A site that mixes exposed aromatic rings with amides and positive charges poses a chemical problem: a binder must cover the nonpolar surface without burying polar groups unpaired. Such a site, formed by strands and their adjoining loops, was addressed here with a nanobody (VHH) against a secretion system C-terminal sorting domain-containing protein from Mucilaginibacter. All structures and effects came from computation, and none was measured experimentally.

Target sequence: MKNSIKLAALLMLATTGVFAATPAKTTEPAKDEITVQSSAKNLLVGVSIQKETAGRAYVTFYDNNHNQVMTDFLPKNASVEKVYNLAELPYGTYTMAVASNKQVITKQIQVYKEFGKKTYVFLQ

Starting nanobody: QVQLVESGGGLVQAGGSLRLSCAASGFIDDIIEMHWYRQAPGKEREWVAAIWPVSDITHYADSVKGRFTISRDNAKNTVYLQMNSLKPEDTAVYYCNVMGVLPDDRFARYWGQGTQVTVSS

Residues were numbered sequentially along each chain, not by an antibody scheme. Each variant was made from the best design so far, called the reference, and compared with it.

## Variant 1: D30L, E33P, D105N

In the starting nanobody, CDR1 Asp30 formed a salt bridge with target Lys102, and Glu33 hydrogen-bonded to target Tyr58 and Tyr62. CDR3 Asp105 paired with target Arg56 and Lys76. With D30L, E33P and D105N, the predicted interaction lost much of its strength, and the variant was dropped.

No reliable binding pose emerged. Removing these carboxylates beside a basic surface was a plausible cause, although proline could also have distorted CDR1.

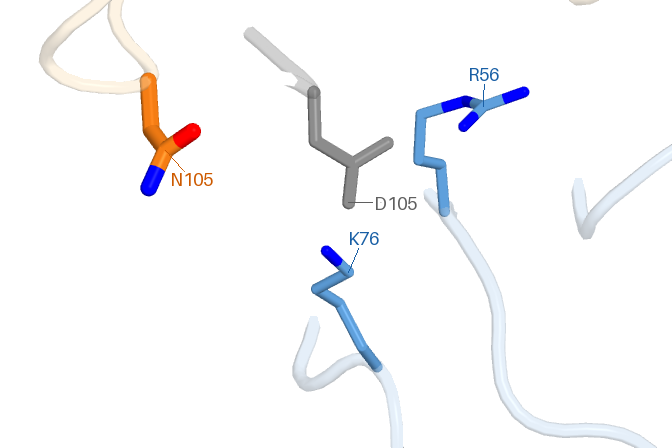
D105N laid onto the earlier design's pose near Arg56 and Lys76, with the old side chain gray, the new one orange and target residues blue. These views use one predicted model apiece and draw its polar contacts as dashes; only those that persist from model to model count as bonds in the text.

## Variant 2: W52I, M99N

W52I replaced a CDR2 tryptophan that lay against target Ala97, Val104 and Thr106, and M99N replaced a CDR3 methionine touching target Tyr58. The computed verdict was strongly detrimental.

The complex could not be modelled with confidence. Isoleucine probably could not cover the strand surface as the broad indole had, but the shortening at position 99 may also have contributed.

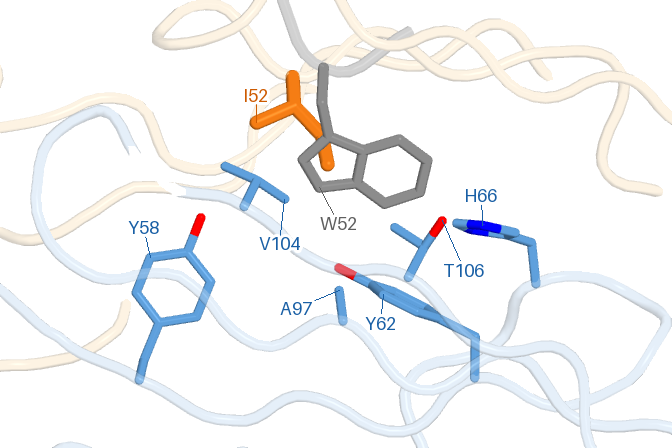
W52I with target Tyr58, Tyr62, His66, Ala97, Val104 and Thr106.

## Variant 3: S55W, I57Q, R109K

In CDR2, Ser55 grazed target Val104, while Ile57 rested on Val104 and Thr106. CDR3 Arg109 hydrogen-bonded to target Tyr62 and Gln68. Placed in the reference, S55W, I57Q and R109K shifted predicted binding very unfavorably.

The pose was again uncertain. Added bulk at 55, a polar amide on a nonpolar patch and loss of the guanidinium group were all possible causes that could not be separated.

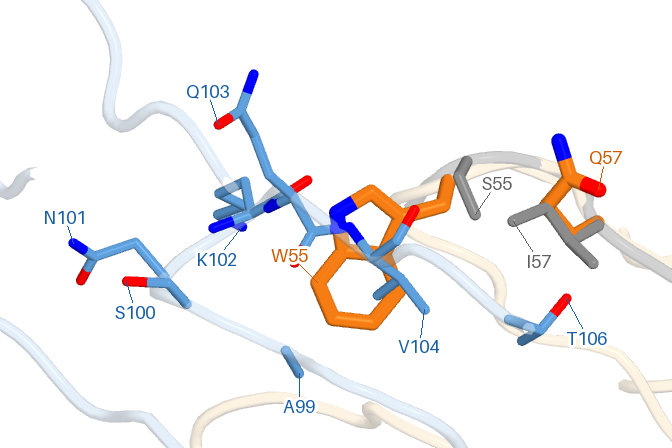
S55W and I57Q laid onto the earlier design's pose, near target Lys102, Gln103, Val104 and Thr106.

## Variant 4: E33M

E33M alone exchanged the CDR1 glutamate that hydrogen-bonded to target Tyr58 and Tyr62 and also leaned on Tyr62. The modelled interaction was far weaker than that of the reference, which remained the starting design.

No dependable pose was obtained. Methionine is a poor partner for tyrosine hydroxyls, and in this sequence background nothing appeared to compensate.

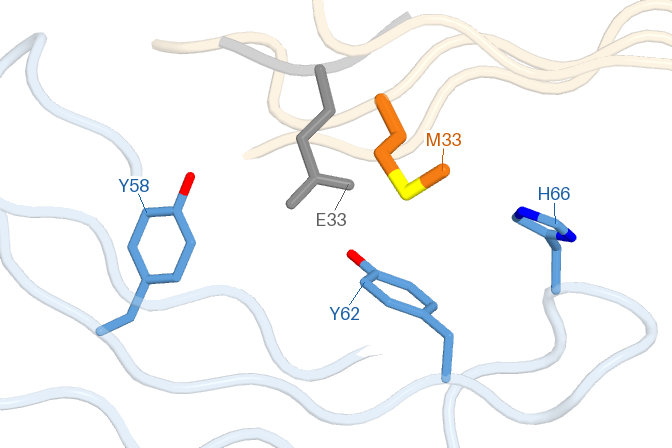
E33M with target Tyr58, Tyr62 and His66.

## Variant 5: E33M, A108V

The same replacement of Glu33, the partner of target Tyr58 and Tyr62, was combined with A108V at a CDR3 position without steady target contact. The pair was predicted to be beneficial and became the reference.

Met33 packed against target Tyr62. Binder His35 moved from Tyr62 to target His66, packing and hydrogen-bonding there, and framework Tyr37 gained a hydrogen bond to the backbone of target Asn65. Packing of binder Tyr37 on His66 and of Ile57 on target Val104 was lost.

Comparison with variant 4 showed that A108V made the difference in the Met33 background, yet Val108 made no steady contact either. The effect was presumably indirect, perhaps through the β-branched side chain steadying CDR3.

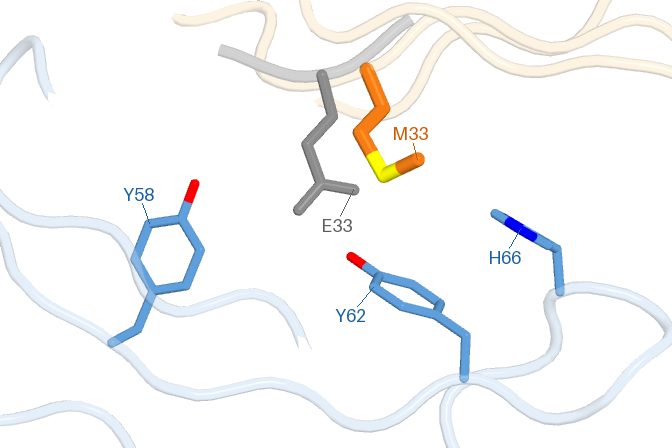
E33M in variant 5, with target Tyr58, Tyr62 and His66.

## Variant 6: S55R, R106H, R109Y

Binder Ser55 and Arg106 only brushed target Val104 and Phe73, respectively, whereas Arg109 now hydrogen-bonded to target Gln68 and the His66 backbone. Together, S55R, R106H and R109Y moved predicted binding sharply in the unfavorable direction.

Arg55 skimmed target Lys102, Gln103 and Val104, and His106 made no steady contact. Tyr109 kept the bond to Gln68 but not that to the backbone. Binder Trp52 gained contact with His66, while Ile57 left target Thr106 and Met99 left Gln68. The lost backbone bond and a positive charge near Lys102 may both have been costly.

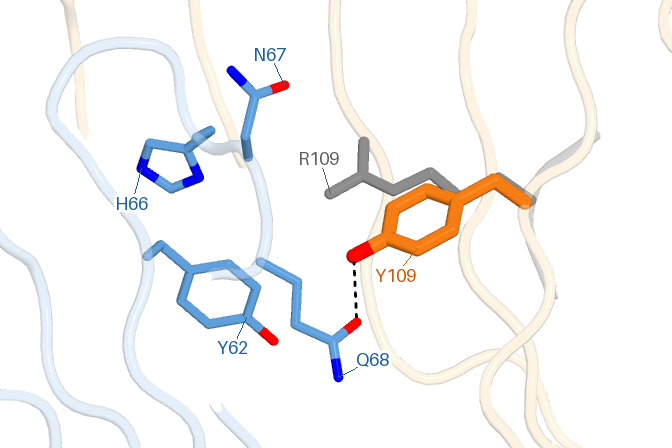
R109Y with target Tyr62, His66, Asn67 and Gln68.

## Variant 7: H35Y, F107Y

H35Y enlarged the CDR1 residue bonded to and packed against target His66. F107Y added a hydroxyl to the CDR3 ring lying among target Tyr58, Thr60, Gln68, Thr71 and Phe73. The computed interaction fell far below that of the reference.

No credible pose remained. Both positions were already in close contact, so either tyrosine may have crowded the interface.

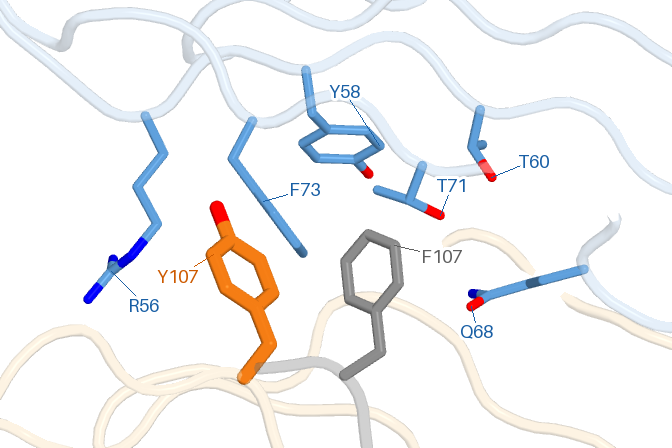
F107Y with target Arg56, Tyr58, Thr60, Gln68, Thr71 and Phe73.

## Variant 8: M99Q

In the reference, CDR3 Met99 packed against target Tyr62 and Gln68. The M99Q mutation was predicted to be beneficial and was carried forward.

Gln99 hydrogen-bonded to both residues, although binder Arg109 gave up its bond to Gln68 and Phe107 lost contact with target Thr60. Glutamine has roughly the reach of methionine but ends in an amide, which probably suited the neighboring hydroxyl and amide better. The shorter asparagine of variant 2 may not have reached them, though W52I obscured that comparison.

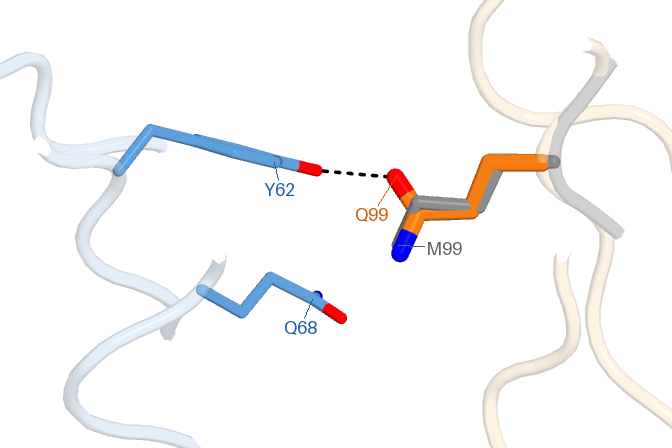
M99Q with target Tyr62 and Gln68.

## Variant 9: I32F

CDR1 Ile32 lay against target Tyr58. When placed in the reference, I32F shifted modelled binding very unfavorably.

The variant had no trustworthy pose. Although a ring might have stacked on the tyrosine, the result suggested that this position lacked room for one.

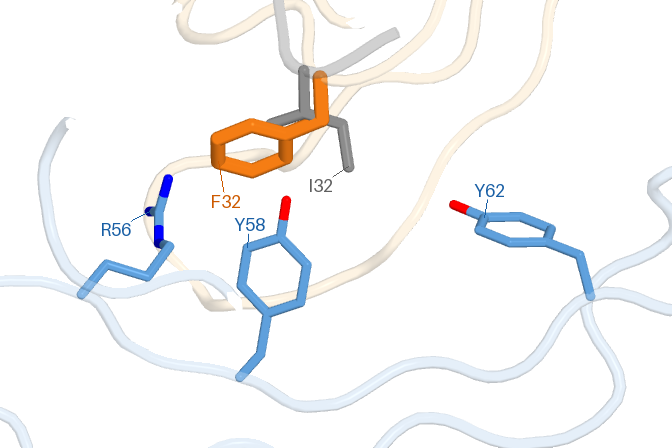
I32F with target Arg56, Tyr58 and Tyr62.

## Variant 10: P53A, G100L, V101A

Neither CDR2 Pro53 nor CDR3 Gly100 touched the target steadily, while Val101 packed against target Arg56 and Phe73. With P53A, G100L and V101A, the predicted interaction gained strength, and this variant became the reference.

Ala53 and Leu100 made no steady contacts. Ala101 kept the packing and added a backbone hydrogen bond to Arg56, as binder Leu102 lost its own and Asp105 lost its salt bridge to that arginine. Binder Trp52 gained contact with target Tyr58. The loops may have settled more favorably, but no single mutation could be credited.

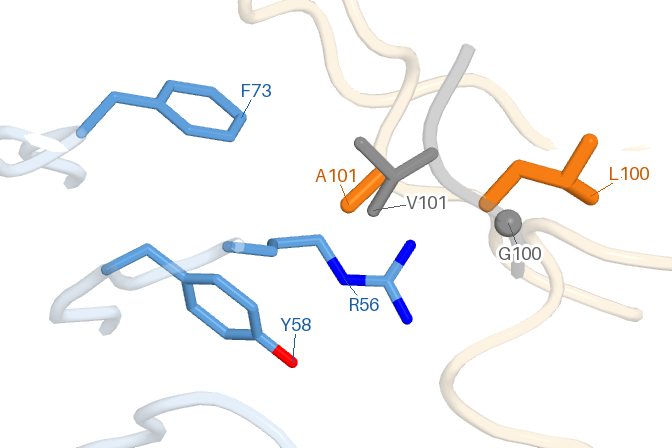
V101A and G100L with target Arg56, Tyr58 and Phe73.

## Variant 11: D30G, A50S

By this stage, binder Asp30 formed its salt bridge with target Arg56, and CDR2 Ala50 lay at the edge of target His66. The computed verdict on D30G with A50S was detrimental.

Gly30 made no steady contact, and Ser50 remained marginal. Binder His35 lost packing on His66 and Trp52 on target Tyr62, while the bond to target Gln68 passed from Gln99 to Arg109. Loss of the charge pair was the simplest explanation, though the serine may have contributed.

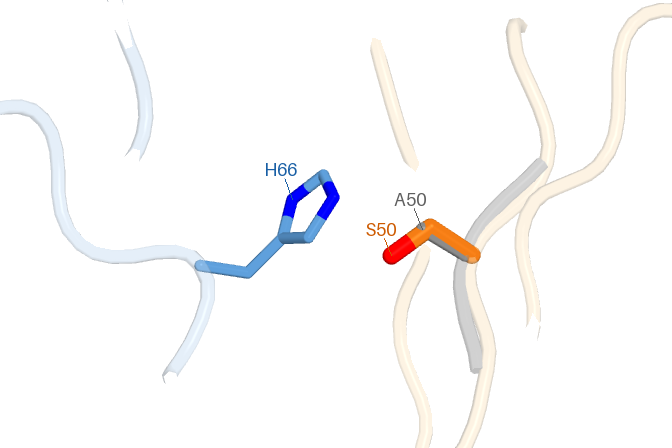
A50S with target His66.

## Variant 12: D105L, F107I

Binder Asp105 touched target Phe73 and paired with target Lys76, while Phe107 contacted target Tyr58, Gln68, Thr71 and Phe73. D105L with F107I shifted predicted binding steeply downward.

Leu105 retained Phe73 but could form no salt bridge, and Ile107 no longer reached Tyr58. Binder Arg109 again displaced Gln99 as the hydrogen-bond partner of Gln68. Aliphatic groups apparently could not stand in for the charge, the flat ring, or both.

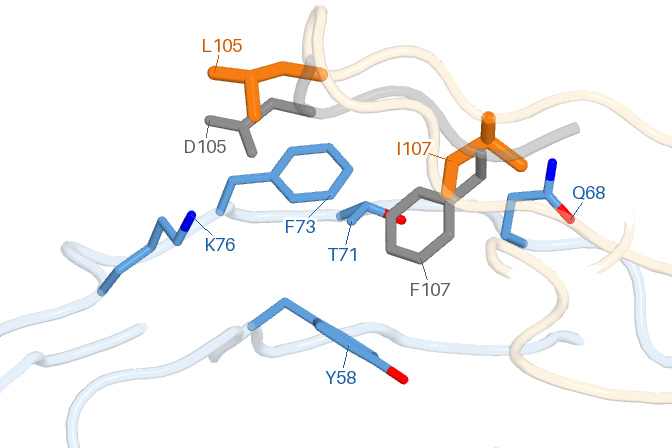
F107I and D105L with target Tyr58, Gln68, Thr71, Phe73 and Lys76.

## Variant 13: I32N, D105G

I32N made the binder residue against target Tyr58 polar, and D105G removed the side chain that met target Phe73 and Lys76. The modelled interaction was weaker than that of the reference.

Asn32 hydrogen-bonded to Tyr58, and the backbone of binder Pro103 bonded to Lys76. However, Gly105 scarcely met Phe73, and binder Trp52 lost target Tyr62. The new hydrogen bonds seemingly did not repay the lost packing and salt bridge.

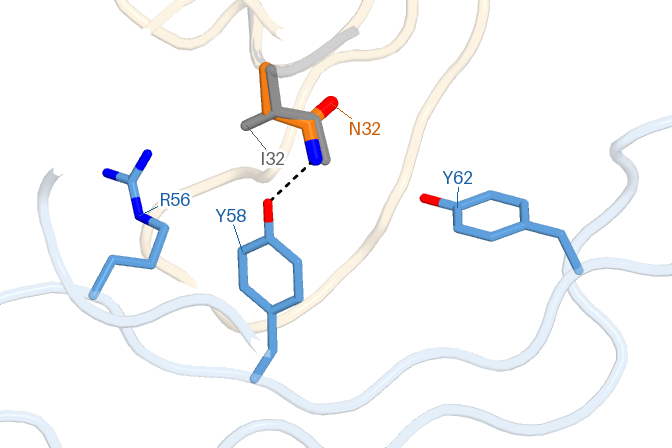
I32N with target Arg56, Tyr58 and Tyr62.

## Variant 14: H59Q, F107T

CDR2 His59 packed against target His66 and Thr106 and hydrogen-bonded to Gln108, while binder Phe107 spanned target Tyr58, Gln68, Thr71 and Phe73. The combination of H59Q and F107T was predicted to be strongly detrimental.

Gln59 bonded to target His66 and Thr95. Thr107 bonded to Gln68 but kept its packing only on Phe73. Binder Ile57 lost Thr106, Ala101 lost its bond to target Arg56, and Arg109 took over Gln68 from Gln99. Small polar groups probably covered this surface less well than the rings had.

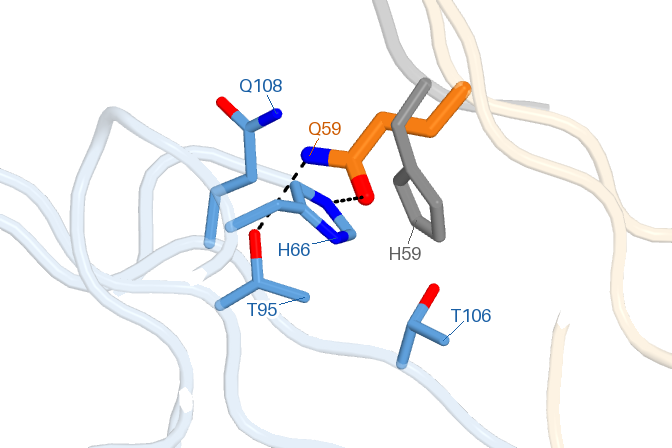
H59Q with target His66, Thr95, Thr106 and Gln108.

## Variant 15: A50M

A50M lengthened the CDR2 side chain that just reached target His66. In the reference background, it shifted predicted binding very unfavorably.

Met50 packed against His66, and binder His59 gained packing on target Gln108 but lost Thr106. Binder Trp52 and Val54 lost target Tyr62 and Lys102, respectively. The added bulk likely pushed the rest of CDR2 out of position.

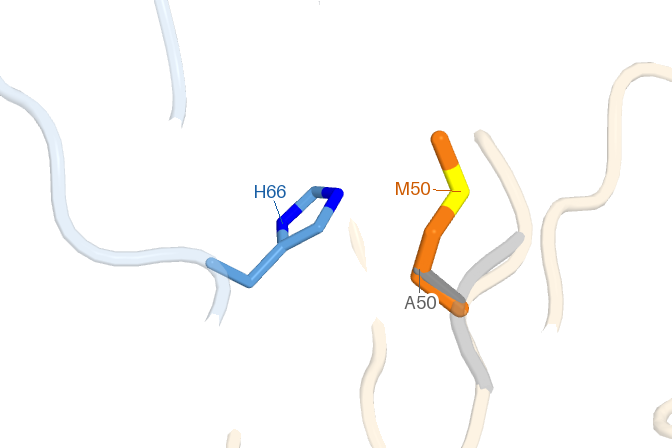
A50M with target His66.

## The resulting design

Variant 10 was the best design overall, carrying E33M, P53A, M99Q, G100L, V101A and A108V. Its interface was modelled with confidence, and its predicted binding was far better than that of the start.

Final nanobody: QVQLVESGGGLVQAGGSLRLSCAASGFIDDIIMMHWYRQAPGKEREWVAAIWAVSDITHYADSVKGRFTISRDNAKNTVYLQMNSLKPEDTAVYYCNVQLALPDDRFVRYWGQGTQVTVSS

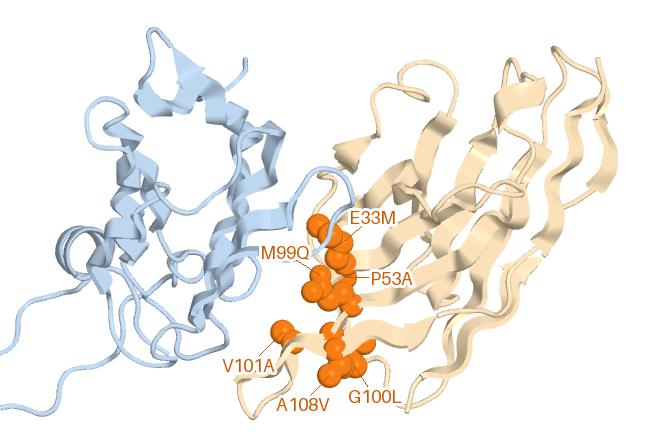
The final complex, with the target pale blue, the binder pale orange and side chains that differ from the start as orange spheres.

The predictions favored broad rings over the target's strands: binder Trp52 across Tyr58, Tyr62, Ala97, Val104 and Thr106, and binder Phe107 across Tyr58, Gln68, Thr71 and Phe73. Binder Ile32, Ile57 and Met33 extended this cover, with the methionine favored only alongside Val108.

Polar target groups were best met by partners of suitable reach, notably binder Gln99 at Tyr62 and Gln68, with His59 at Gln108. The target's Asn65–His66 loop was held by binder His35, Arg109 and framework Tyr37, Arg45 and Trp47, largely through backbone hydrogen bonds. Acidic side chains at binder positions 30 and 105 complemented target Arg56 and Lys76.

The clearest features to avoid were an aromatic ring at binder position 32 and a long side chain at 50. Removing the aspartates, replacing Trp52, Phe107 or Arg109, and enlarging Ser55 were also disfavored, although those changes were tested only in combination with others.